# Side-chain swaps in an antibody Fv against a carrier domain-containing protein

The target is a carrier domain-containing protein from the Microgenomates group.

Target sequence (residues unprefixed): MDKKSQIIKRLAEHIGVEPEDIDEDDAFLTDLHMNPMEMSDFVHSLTSLDLDVSHLNLAEIETIADLLEALGAVELS

Starting Fv (heavy chain H:, light chain L:, each numbered sequentially): VH: QVQLQQSGDDLVKPGASVKLSCKASGYSFRYRNIDWIKQRPGQGLEWIGRIVPGIGLTYYNEIFKGKATLTVDISSSTAYIQLSSLSSEDSAVYFCARGNYKEIGFDYWGQGTSVTVSS VL: DIQMTQSPASLSASVGETVTITCRTSGDIHGWLAWYQQKQGKSPQLLVYNADNLADGVPSRFSGSGSVTQYTLKISSLQPEDFGNYYCQHGYNLPLTFGGGTKVEIK

Structure prediction before any mutation:
């Protein structure tokens, strides 16, 4: 499973949707209703996938697509 | 069809513990949240906490920390709430409810389990 | 914690009337609000999610609206099966809280 798919699966588990229902244009705050603390909890959970999250600027990450780009996930749609 | 089947009602003594179950069927248990809600007789609804089954992450209402413990068994698609040190204030109906972060609101609820703490 | 104040606490109305239930919040919840109906002895049932979206299978006579700190559930052309208790609930932050409820009785 590639990195993008692993991130999408983890997000789906966290927010309670099927992975195929993830819309990369969704905003974490306004569309997914994740406050800063919940966003931090999610991003921290990505360390279990061997992703380096220590240099992310969460203030600049609005959408799922923004996160994928910041993590260097391959194959942007 | 989506169902949340809760365990049967309990009559318990003060100071005891009880563990209630909520068995999910009809959907992928890993990809929905489970919240627990308390309703005392003739009163409104009170949120206890949430468990994220796929990760095991839990969130609690502060007033239920130390009272309630939320767990899941993914293999049986079952969520649990354990209530400890029971007192008369814990006599209530306890609901499990399914939710997600995209849609604010619990779309399916269990039938509720009535816990009665004998005086 | 965000407090949810529902009004009225109870109301009586005739079949065919339009009723309005209001939920006022102690802080801005940005439309992160749900409405439920609960019949006596039953579990709550979702009516409206995200303030103004009708849940699947809910009759179109129900509608939600509002913003910021004031939200409204409207029941147009009230039917006999609409009596029961109604609750709002916010999802803006933790803990989630519910309104105190509105009992709707049919005259």
């Amino acid at each position: 499973m590639d990195k993008k798919s692993q991130i999408i699966k983890r997000l789906a588990e966290h927010i309670g949707v099927e992975p195929e229902d993830i819309d990369e244009d969704d905003a974490f705050l306004t569309d997914l209703h994740m406050n800063p603390m919940e966003m931090s909890d999610f991003v921290h959970s990505l360390t279990s996938l061997d992703l380096d999250v220590s240099h992310l600027n969460l203030a600049e990450i609005e959408t799922i697509a923004d996160l994928l780009e910041a993590l260097g996930a391959v194959e942007l749609s | 069809q989506v169902q949340l089947q809760q365990s049967g009602d309990d009559l318990v003594k003060p100071g005891a513990s009880v563990k209630l179950s909520c068995k999910a069927s009809g959907y992928s248990f890993r990809y929905r949240n489970i919240d627990w809600i308390k309703q005392r007789p003739g009163q409104g609804l009170e949120w206890i906490g949430r468990i994220v089954p796929g990760i095991g992450l839990t969130y609690y209402n502060e007033i239920f920390k130390g009272k309630a413990t939320l767990t899941v068994d993914i293999s049986s698609s079952t969520a649990y709430i354990q209530l400890s040190s029971l007192s008369s204030e814990d006599s209530a109906v306890y609901f499990c409810a399914r939710g997600n972060y995209k849609e604010i609101g619990f779309d399916y609820w269990g039938q509720g389990t009535s816990v009665t703490v004998s005086s | 914690d965000i407090q949810m104040t529902q009004s009225p606490a109870s109301l009586s109305a005739s079949v065919g009337e339009t009723v309005t239930i209001t939920c006022r919040t102690s802080g801005d919840i940005h439309g992160w609000l749900a409405w439920y109906q609960q019949k006596q002895g039953k579990s709550p049932q979702l009516l409206v999610y995200n303030a103004d979206n009708l849940a699947d299978g809910v009759p179109s006579r129900f509608s939600g609206s509002g913003s910021v700190t004031q939200y409204t559930l409207k029941i147009s052309s009230l039917q006999p099966e609409d009596f029961g208790n109604y609750y709002c609930q916010h999802g803006y932050n933790l803990p989630l809280t519910f309104g105190g409820g509105t009992k709707v009785e049919i005259k």

All structures and binding effects described here are computed predictions, not laboratory measurements.

## Mutant 1

Swapping H: tyrosine 31 to arginine and H: lysine 102 to glutamine is expected to give a much weaker binder. In the starting design, H:Tyr31 (CDR-H1) lies across Ala12, Glu13, Val17, Glu18 and Pro19, with a backbone hydrogen bond to Val17. H:Lys102 (CDR-H3) touches Val17 and Leu32 and forms a salt bridge with Asp26. The mutant cannot be placed reliably; losing the ring, the lysine's charge or both may be responsible.

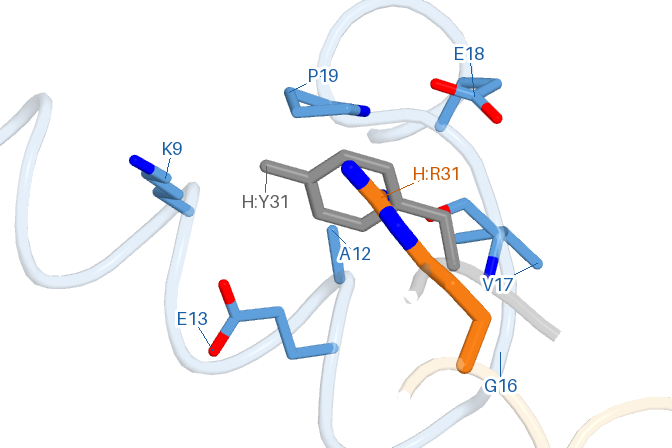
H: tyrosine 31 to arginine near Glu13, Val17, Glu18 and Pro19, with the old side chain gray, the new one orange and target residues blue. In every panel, a dashed line is a polar contact in that particular model; the text follows the consensus of the predictions, so the two can differ.

## Mutant 2

With H: tyrosine 101 to glycine and L: histidine 30 to leucine, the Fv is expected to be a stronger binder and becomes the current lead. H:Tyr101 (CDR-H3) contacts His14, Ile15, His33 and Glu38, whereas glycine only grazes Gly16 and Val17. L:Leu30 (CDR-L1) brushes Leu29, where histidine makes no lasting contact.

The pose shifts: H:Arg32 pairs with Glu18, H:Lys102 hydrogen-bonds to the Asp21 backbone and L:Trp32 reaches Met34, while some CDR-H1 contacts lapse. Removing the ring may let the Fv settle differently, but neither swap is tested alone.

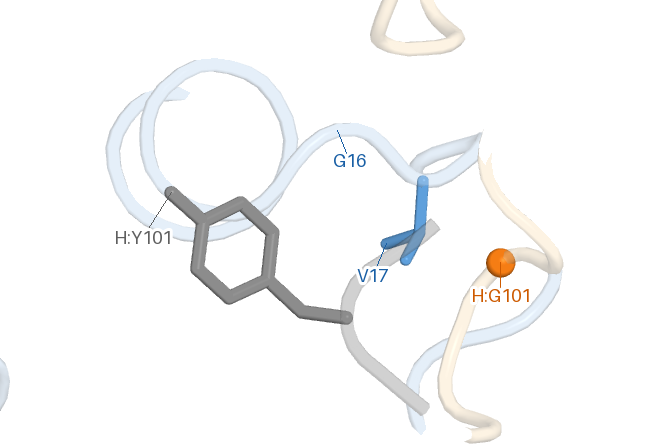
H: tyrosine 101 to glycine beside Gly16 and Val17, with the old binder overlaid on the new pose.

## Mutant 3

Combining H: arginine 30 to tyrosine with L: tryptophan 32 to tyrosine is expected to yield a much weaker binder than the current lead. In CDR-H1, the salt bridge from H:Arg30 to helical Glu13 gives way to a neutral hydrogen bond and packing. In CDR-L1, L:Trp32 covers Leu29, His33, Met34 and Asn35; tyrosine keeps His33 and bonds to the Leu29 backbone. Lost charge pairing and reduced coverage are both plausible costs.

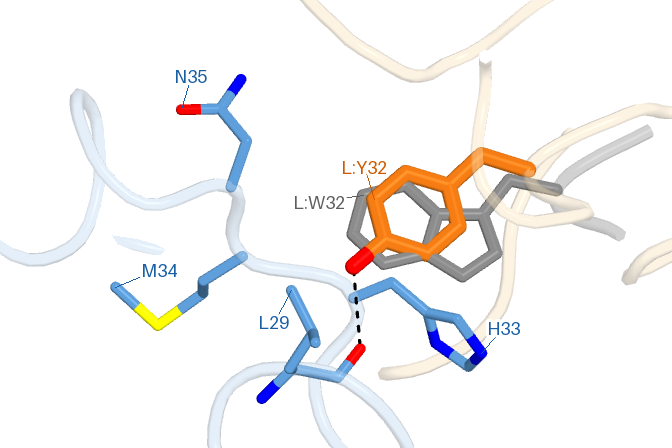
L: tryptophan 32 to tyrosine beside Leu29, His33, Met34 and Asn35.

## Mutant 4

The CDR-H1 swaps H: arginine 32 to tyrosine and H: asparagine 33 to glutamate are expected to make a far weaker binder. Tyrosine still hydrogen-bonds to Glu18 but cannot form arginine's salt bridge. H:Glu33, like asparagine, only skims Ile15 and Gly16. The pose moves, and L:Tyr92 leaves Asn35. Together the swaps make the Fv more negative, which probably suits this acidic target poorly.

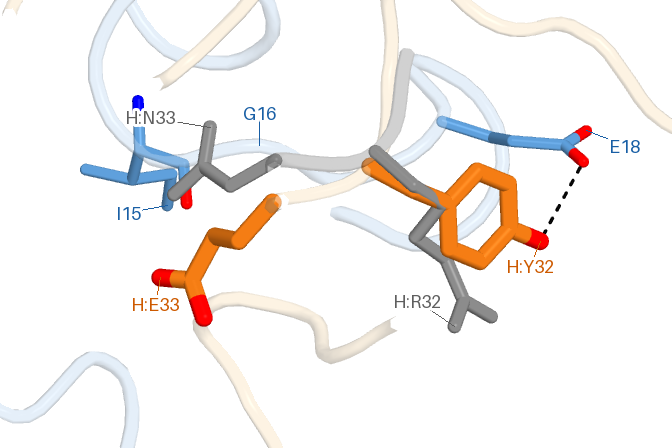
H: arginine 32 to tyrosine and H: asparagine 33 to glutamate near Ile15, Gly16 and Glu18.

## Mutant 5

On its own, L: tyrosine 92 to glutamate is expected to produce a much weaker binder. L:Tyr92 (CDR-L3) rests against the loop residue Asn35 and hydrogen-bonds to it through the backbone; glutamate has no persistent partner. Contacts rearrange elsewhere, with H:Arg32 losing Glu18 and L:Trp32 losing Met34. Repulsion between the added carboxylate and the acidic target is a reasonable explanation.

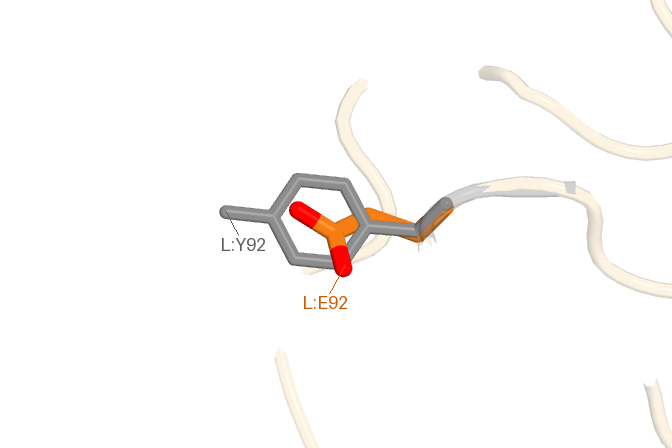
L: tyrosine 92 to glutamate, with the old binder overlaid on the new pose and no target residue near enough to draw.

## Mutant 6

A stronger binder is expected from L: leucine 94 to phenylalanine, which joins the current lead. Leucine at this CDR-L3 position makes no stable contact, while the longer aromatic side chain reaches helical Met37 and Glu38. H:Arg50 (CDR-H2) gains a salt bridge to Glu38, and H:Asn33 bonds to the Ile15 backbone. These gains apparently outweigh losing the H:Arg32 salt bridge and most of L:Tyr92's hold on Asn35.

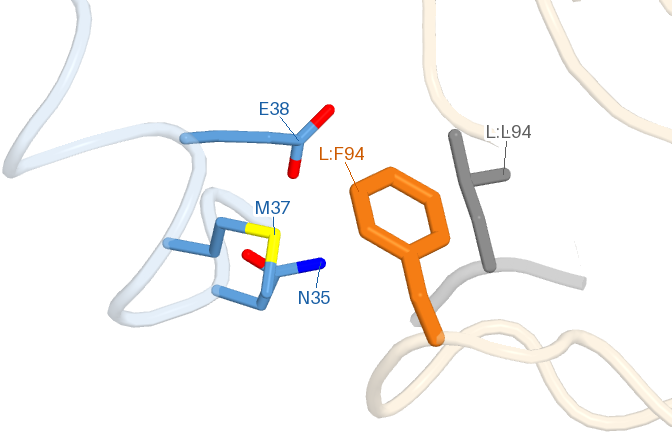
L: leucine 94 to phenylalanine beside Asn35, Met37 and Glu38.

## Mutant 7

Pairing H: asparagine 33 to proline with L: tryptophan 32 to tyrosine is expected to give a far weaker binder. In the current lead, H:Asn33 bonds to the Ile15 backbone and L:Trp32 covers Leu29, His33 and Met34. No dependable pose emerges for the mutant. Proline could distort CDR-H1 and the smaller ring could cover less of the target, but these possibilities cannot be separated.

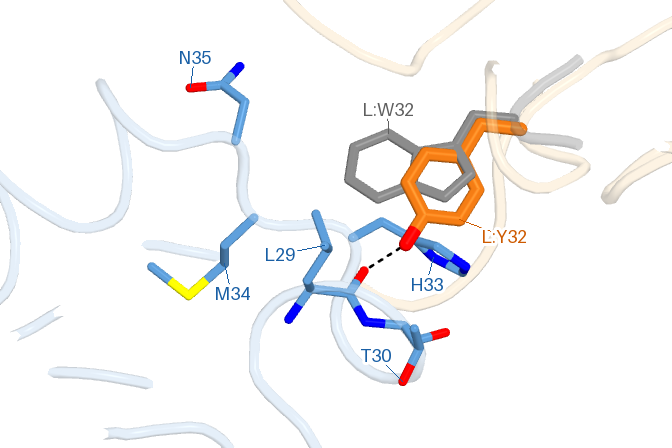
L: tryptophan 32 to tyrosine near Leu29, Thr30, His33 and Met34.

## Mutant 8

After H: valine 52 to glutamine and L: tyrosine 92 to proline, predicted binding is about the same, and the current lead stands. H:Gln52 (CDR-H2) keeps valine's contact with His14 and adds a hydrogen bond to its backbone. L:Pro92 meets His33 and bonds through its backbone to Asn35, which tyrosine only grazes. Losses may offset these gains: H:Asn33 releases Ile15, L:Trp32 leaves Met34 and L:Phe94 leaves Met37.

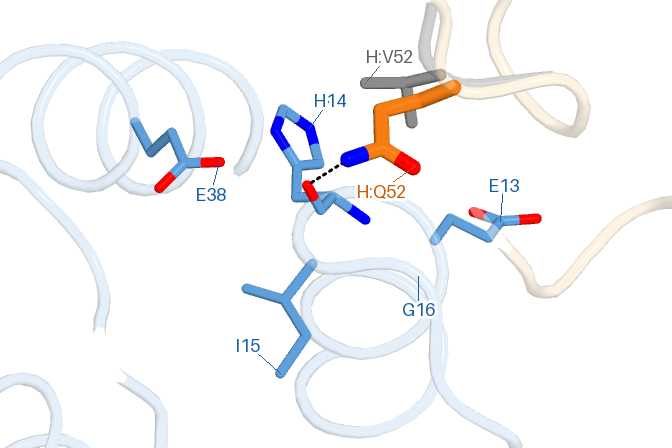
H: valine 52 to glutamine near Glu13, His14, Ile15 and Glu38.

## Mutant 9

The single swap H: lysine 102 to valine is expected to make a weaker binder. Valine preserves the packing against Leu32 and the backbone hydrogen bond to His33, but loses the Asp26 salt bridge and the bond to the Asp21 backbone. H:Asn33 also loses Ile15, and L:Phe94 loses Met37. The long, positive side chain appears to matter, consistent with mutant 1.

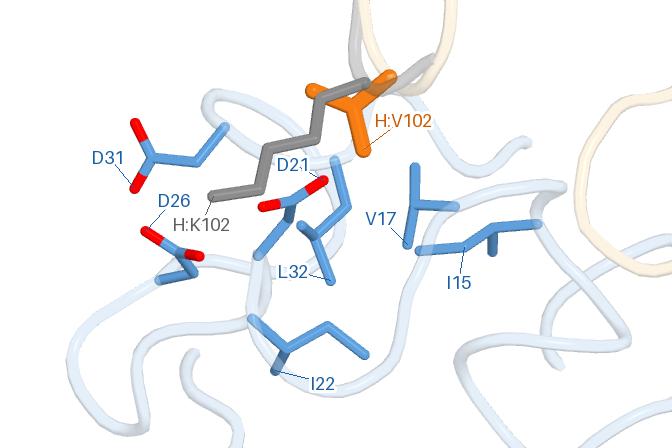
H: lysine 102 to valine among Val17, Asp21, Asp26 and Leu32.

## Mutant 10

An Fv carrying H: tyrosine 59 to phenylalanine and H: isoleucine 104 to leucine is expected to be a much weaker binder. H:Tyr59 (CDR-H2) lies along Met37, Glu38 and Asp41 and hydrogen-bonds to Asp41. Phenylalanine, lacking the hydroxyl, only brushes the acidic residues. H:Leu104 (CDR-H3) meets His33 as isoleucine does, though L:Trp32 loses Met34. The missing hydroxyl is a plausible cause, but the leucine may contribute.

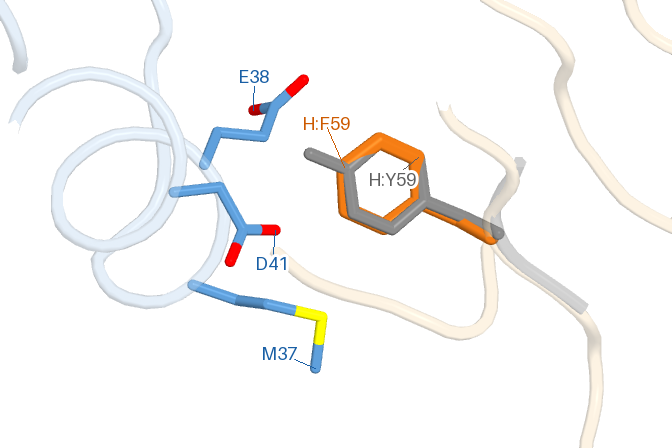
H: tyrosine 59 to phenylalanine beside Met37, Glu38 and Asp41.

## Mutant 11

Swapping H: arginine 30 to lysine and L: tryptophan 32 to tyrosine is expected to give a weaker binder. Despite its charge, lysine does not sustain arginine's salt bridge to Glu13, perhaps because it is shorter. L:Tyr32 retains Leu29 and His33 and bonds to the Leu29 backbone, but misses Met34; L:Phe94 also loses Met37. Every mutant with this tyrosine fares worse, though always alongside another swap.

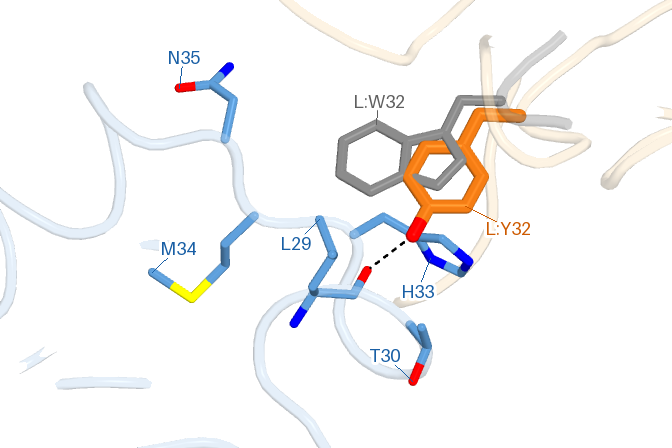
L: tryptophan 32 to tyrosine alongside Leu29, His33, Met34 and Asn35.

## Mutant 12

With L: tyrosine 92 to phenylalanine, expected binding is essentially unchanged, and the swap is not kept. Either ring only skims Asn35, so the hydroxyl seems dispensable. Together with the tolerated proline, this suggests that mutant 5 suffers mainly from its charge, although it comes from an earlier lead.

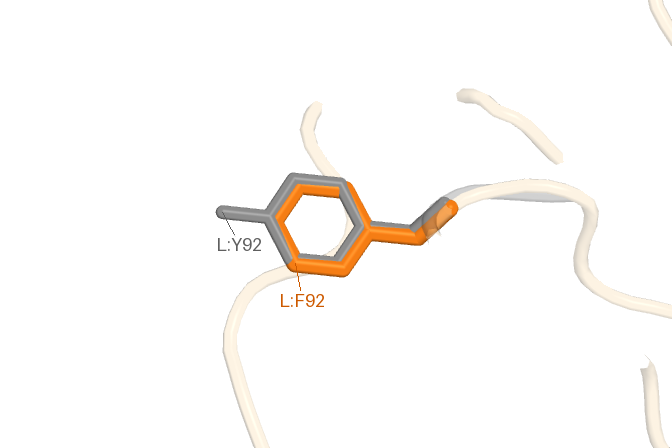
L: tyrosine 92 to phenylalanine, with no target residue close enough to draw.

## Mutant 13

Introducing H: valine 52 to tryptophan and L: phenylalanine 94 to tyrosine is expected to make a far weaker binder. The Fv adopts a different pose, in which H:Trp52 meets Asp41 instead of His14. L:Tyr94 keeps Met37 but trades Glu38 for packing and a hydrogen bond with Asp41. Tryptophan may be too bulky for the space beside His14, although the tyrosine could also drive the move.

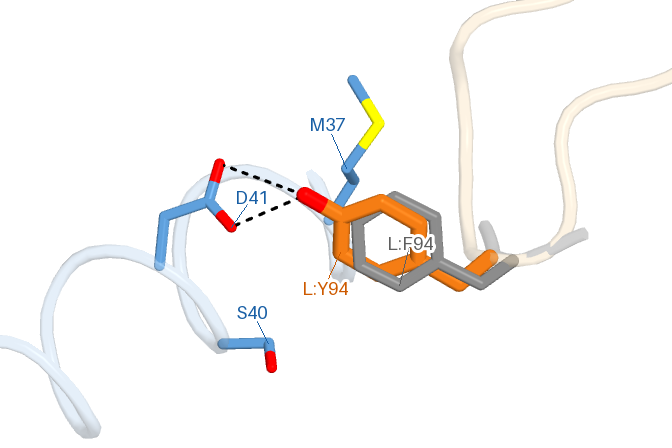
L: phenylalanine 94 to tyrosine near Met37, Ser40 and Asp41, with the old binder overlaid on the new pose.

## Mutant 14

The swaps H: asparagine 33 to leucine and H: valine 52 to alanine are expected to give a stronger binder, and both enter the current lead. Leucine replaces the hydrogen bond to the Ile15 backbone with packing against Ile15 and Gly16, at the end of a helix. Alanine only grazes Glu13 and His14, giving up valine's fuller contact with His14, and H:Leu57 leaves Asp41. Nonpolar packing by leucine may help, as may the room freed by alanine.

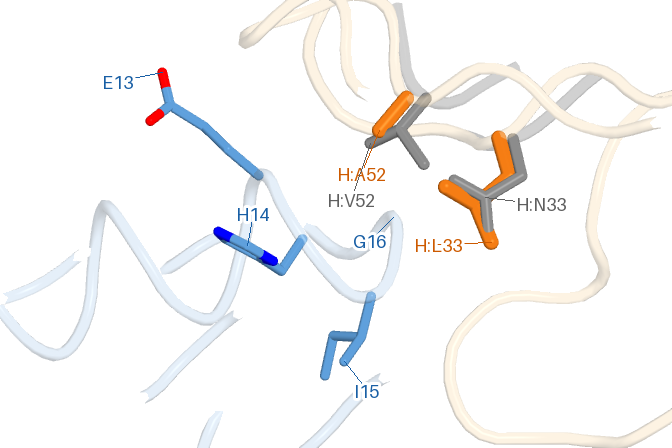
H: asparagine 33 to leucine and H: valine 52 to alanine beside Glu13, His14, Ile15 and Gly16.

## Mutant 15

Swapping L: leucine 30 to methionine is expected to give a comparable binder, so leucine stays. Methionine sits more fully against Leu29, which leucine only brushes. The added contact brings no evident benefit, suggesting that this position is peripheral.

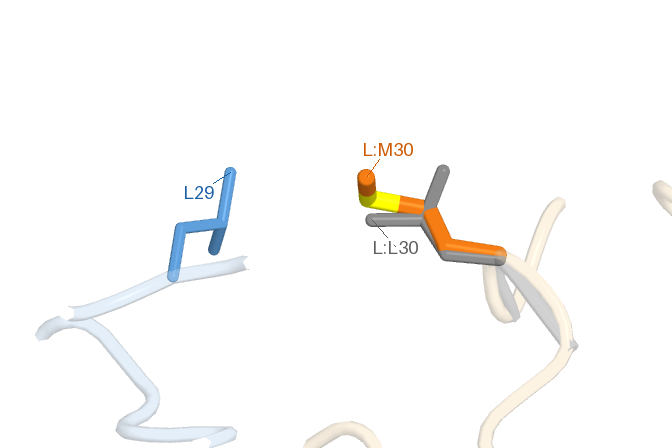
L: leucine 30 to methionine beside Leu29.

## Mutant 16

Reverting H: leucine 33 to asparagine and L: phenylalanine 94 to leucine is expected to yield a weaker binder, and the current lead is retained. H:Asn33 recovers its bond to the Ile15 backbone in place of leucine's packing, while L:Leu94 no longer reaches Met37 or Glu38. H:Arg32 regains Glu18, but H:Arg50 loses Glu38, H:Tyr59 loses Met37 and H:Tyr31 loses its packing against Val17. This agrees with mutant 6 on phenylalanine, but leaves the share of H:Leu33 unresolved.

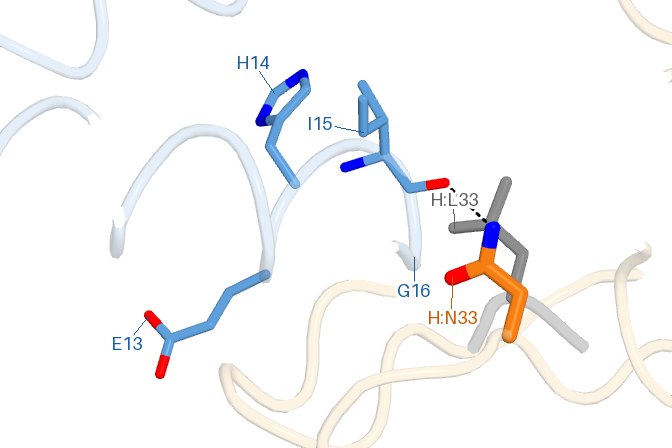
H: leucine 33 to asparagine near Glu13, His14, Ile15 and Gly16.

## Final design

Mutant 14 is the best overall and is expected to be a much stronger binder than the starting Fv, with a confidently modelled interface. It carries H:Leu33, H:Ala52, H:Gly101, L:Leu30 and L:Phe94.

Final sequence: VH: QVQLQQSGDDLVKPGASVKLSCKASGYSFRYRLIDWIKQRPGQGLEWIGRIAPGIGLTYYNEIFKGKATLTVDISSSTAYIQLSSLSSEDSAVYFCARGNGKEIGFDYWGQGTSVTVSS VL: DIQMTQSPASLSASVGETVTITCRTSGDILGWLAWYQQKQGKSPQLLVYNADNLADGVPSRFSGSGSVTQYTLKISSLQPEDFGNYYCQHGYNFPLTFGGGTKVEIK

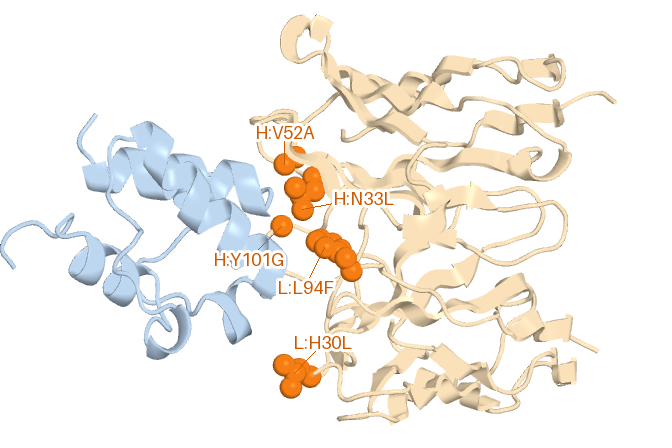
The final complex, with the target pale blue, the binder pale orange and side chains that differ from the start as orange spheres.

## What the target wants from a binder

The predictions favor positive side chains that reach the target's carboxylates: H:Lys102 at Asp26, H:Arg30 at Glu13 and H:Arg50 at Glu38. Of these, only the lysine is tested by a lone swap.

They also favor aromatic rings over the neighboring surface. H:Tyr31 covers the region from Ala12 to Pro19, L:Trp32 spans Leu29, His33 and Met34, and L:Phe94 lies against Met37 and Glu38, as does H:Tyr59, whose hydroxyl meets Asp41. Aliphatic residues complete the interface, with H:Leu33 at Ile15 and Gly16, H:Ile55 at Glu13 and His14, and H:Ile104 at His33. Small residues at H:52 and H:101 are favored in the combinations tried, while L:30 and L:92 tolerate some uncharged alternatives.

The predictions disfavor added negative charge and shortening H:Lys102. Less certainly, because the swaps come in pairs, they argue against proline at H:33, tryptophan at H:52 and replacing H:Arg30, H:Tyr31, H:Tyr59 or L:Trp32.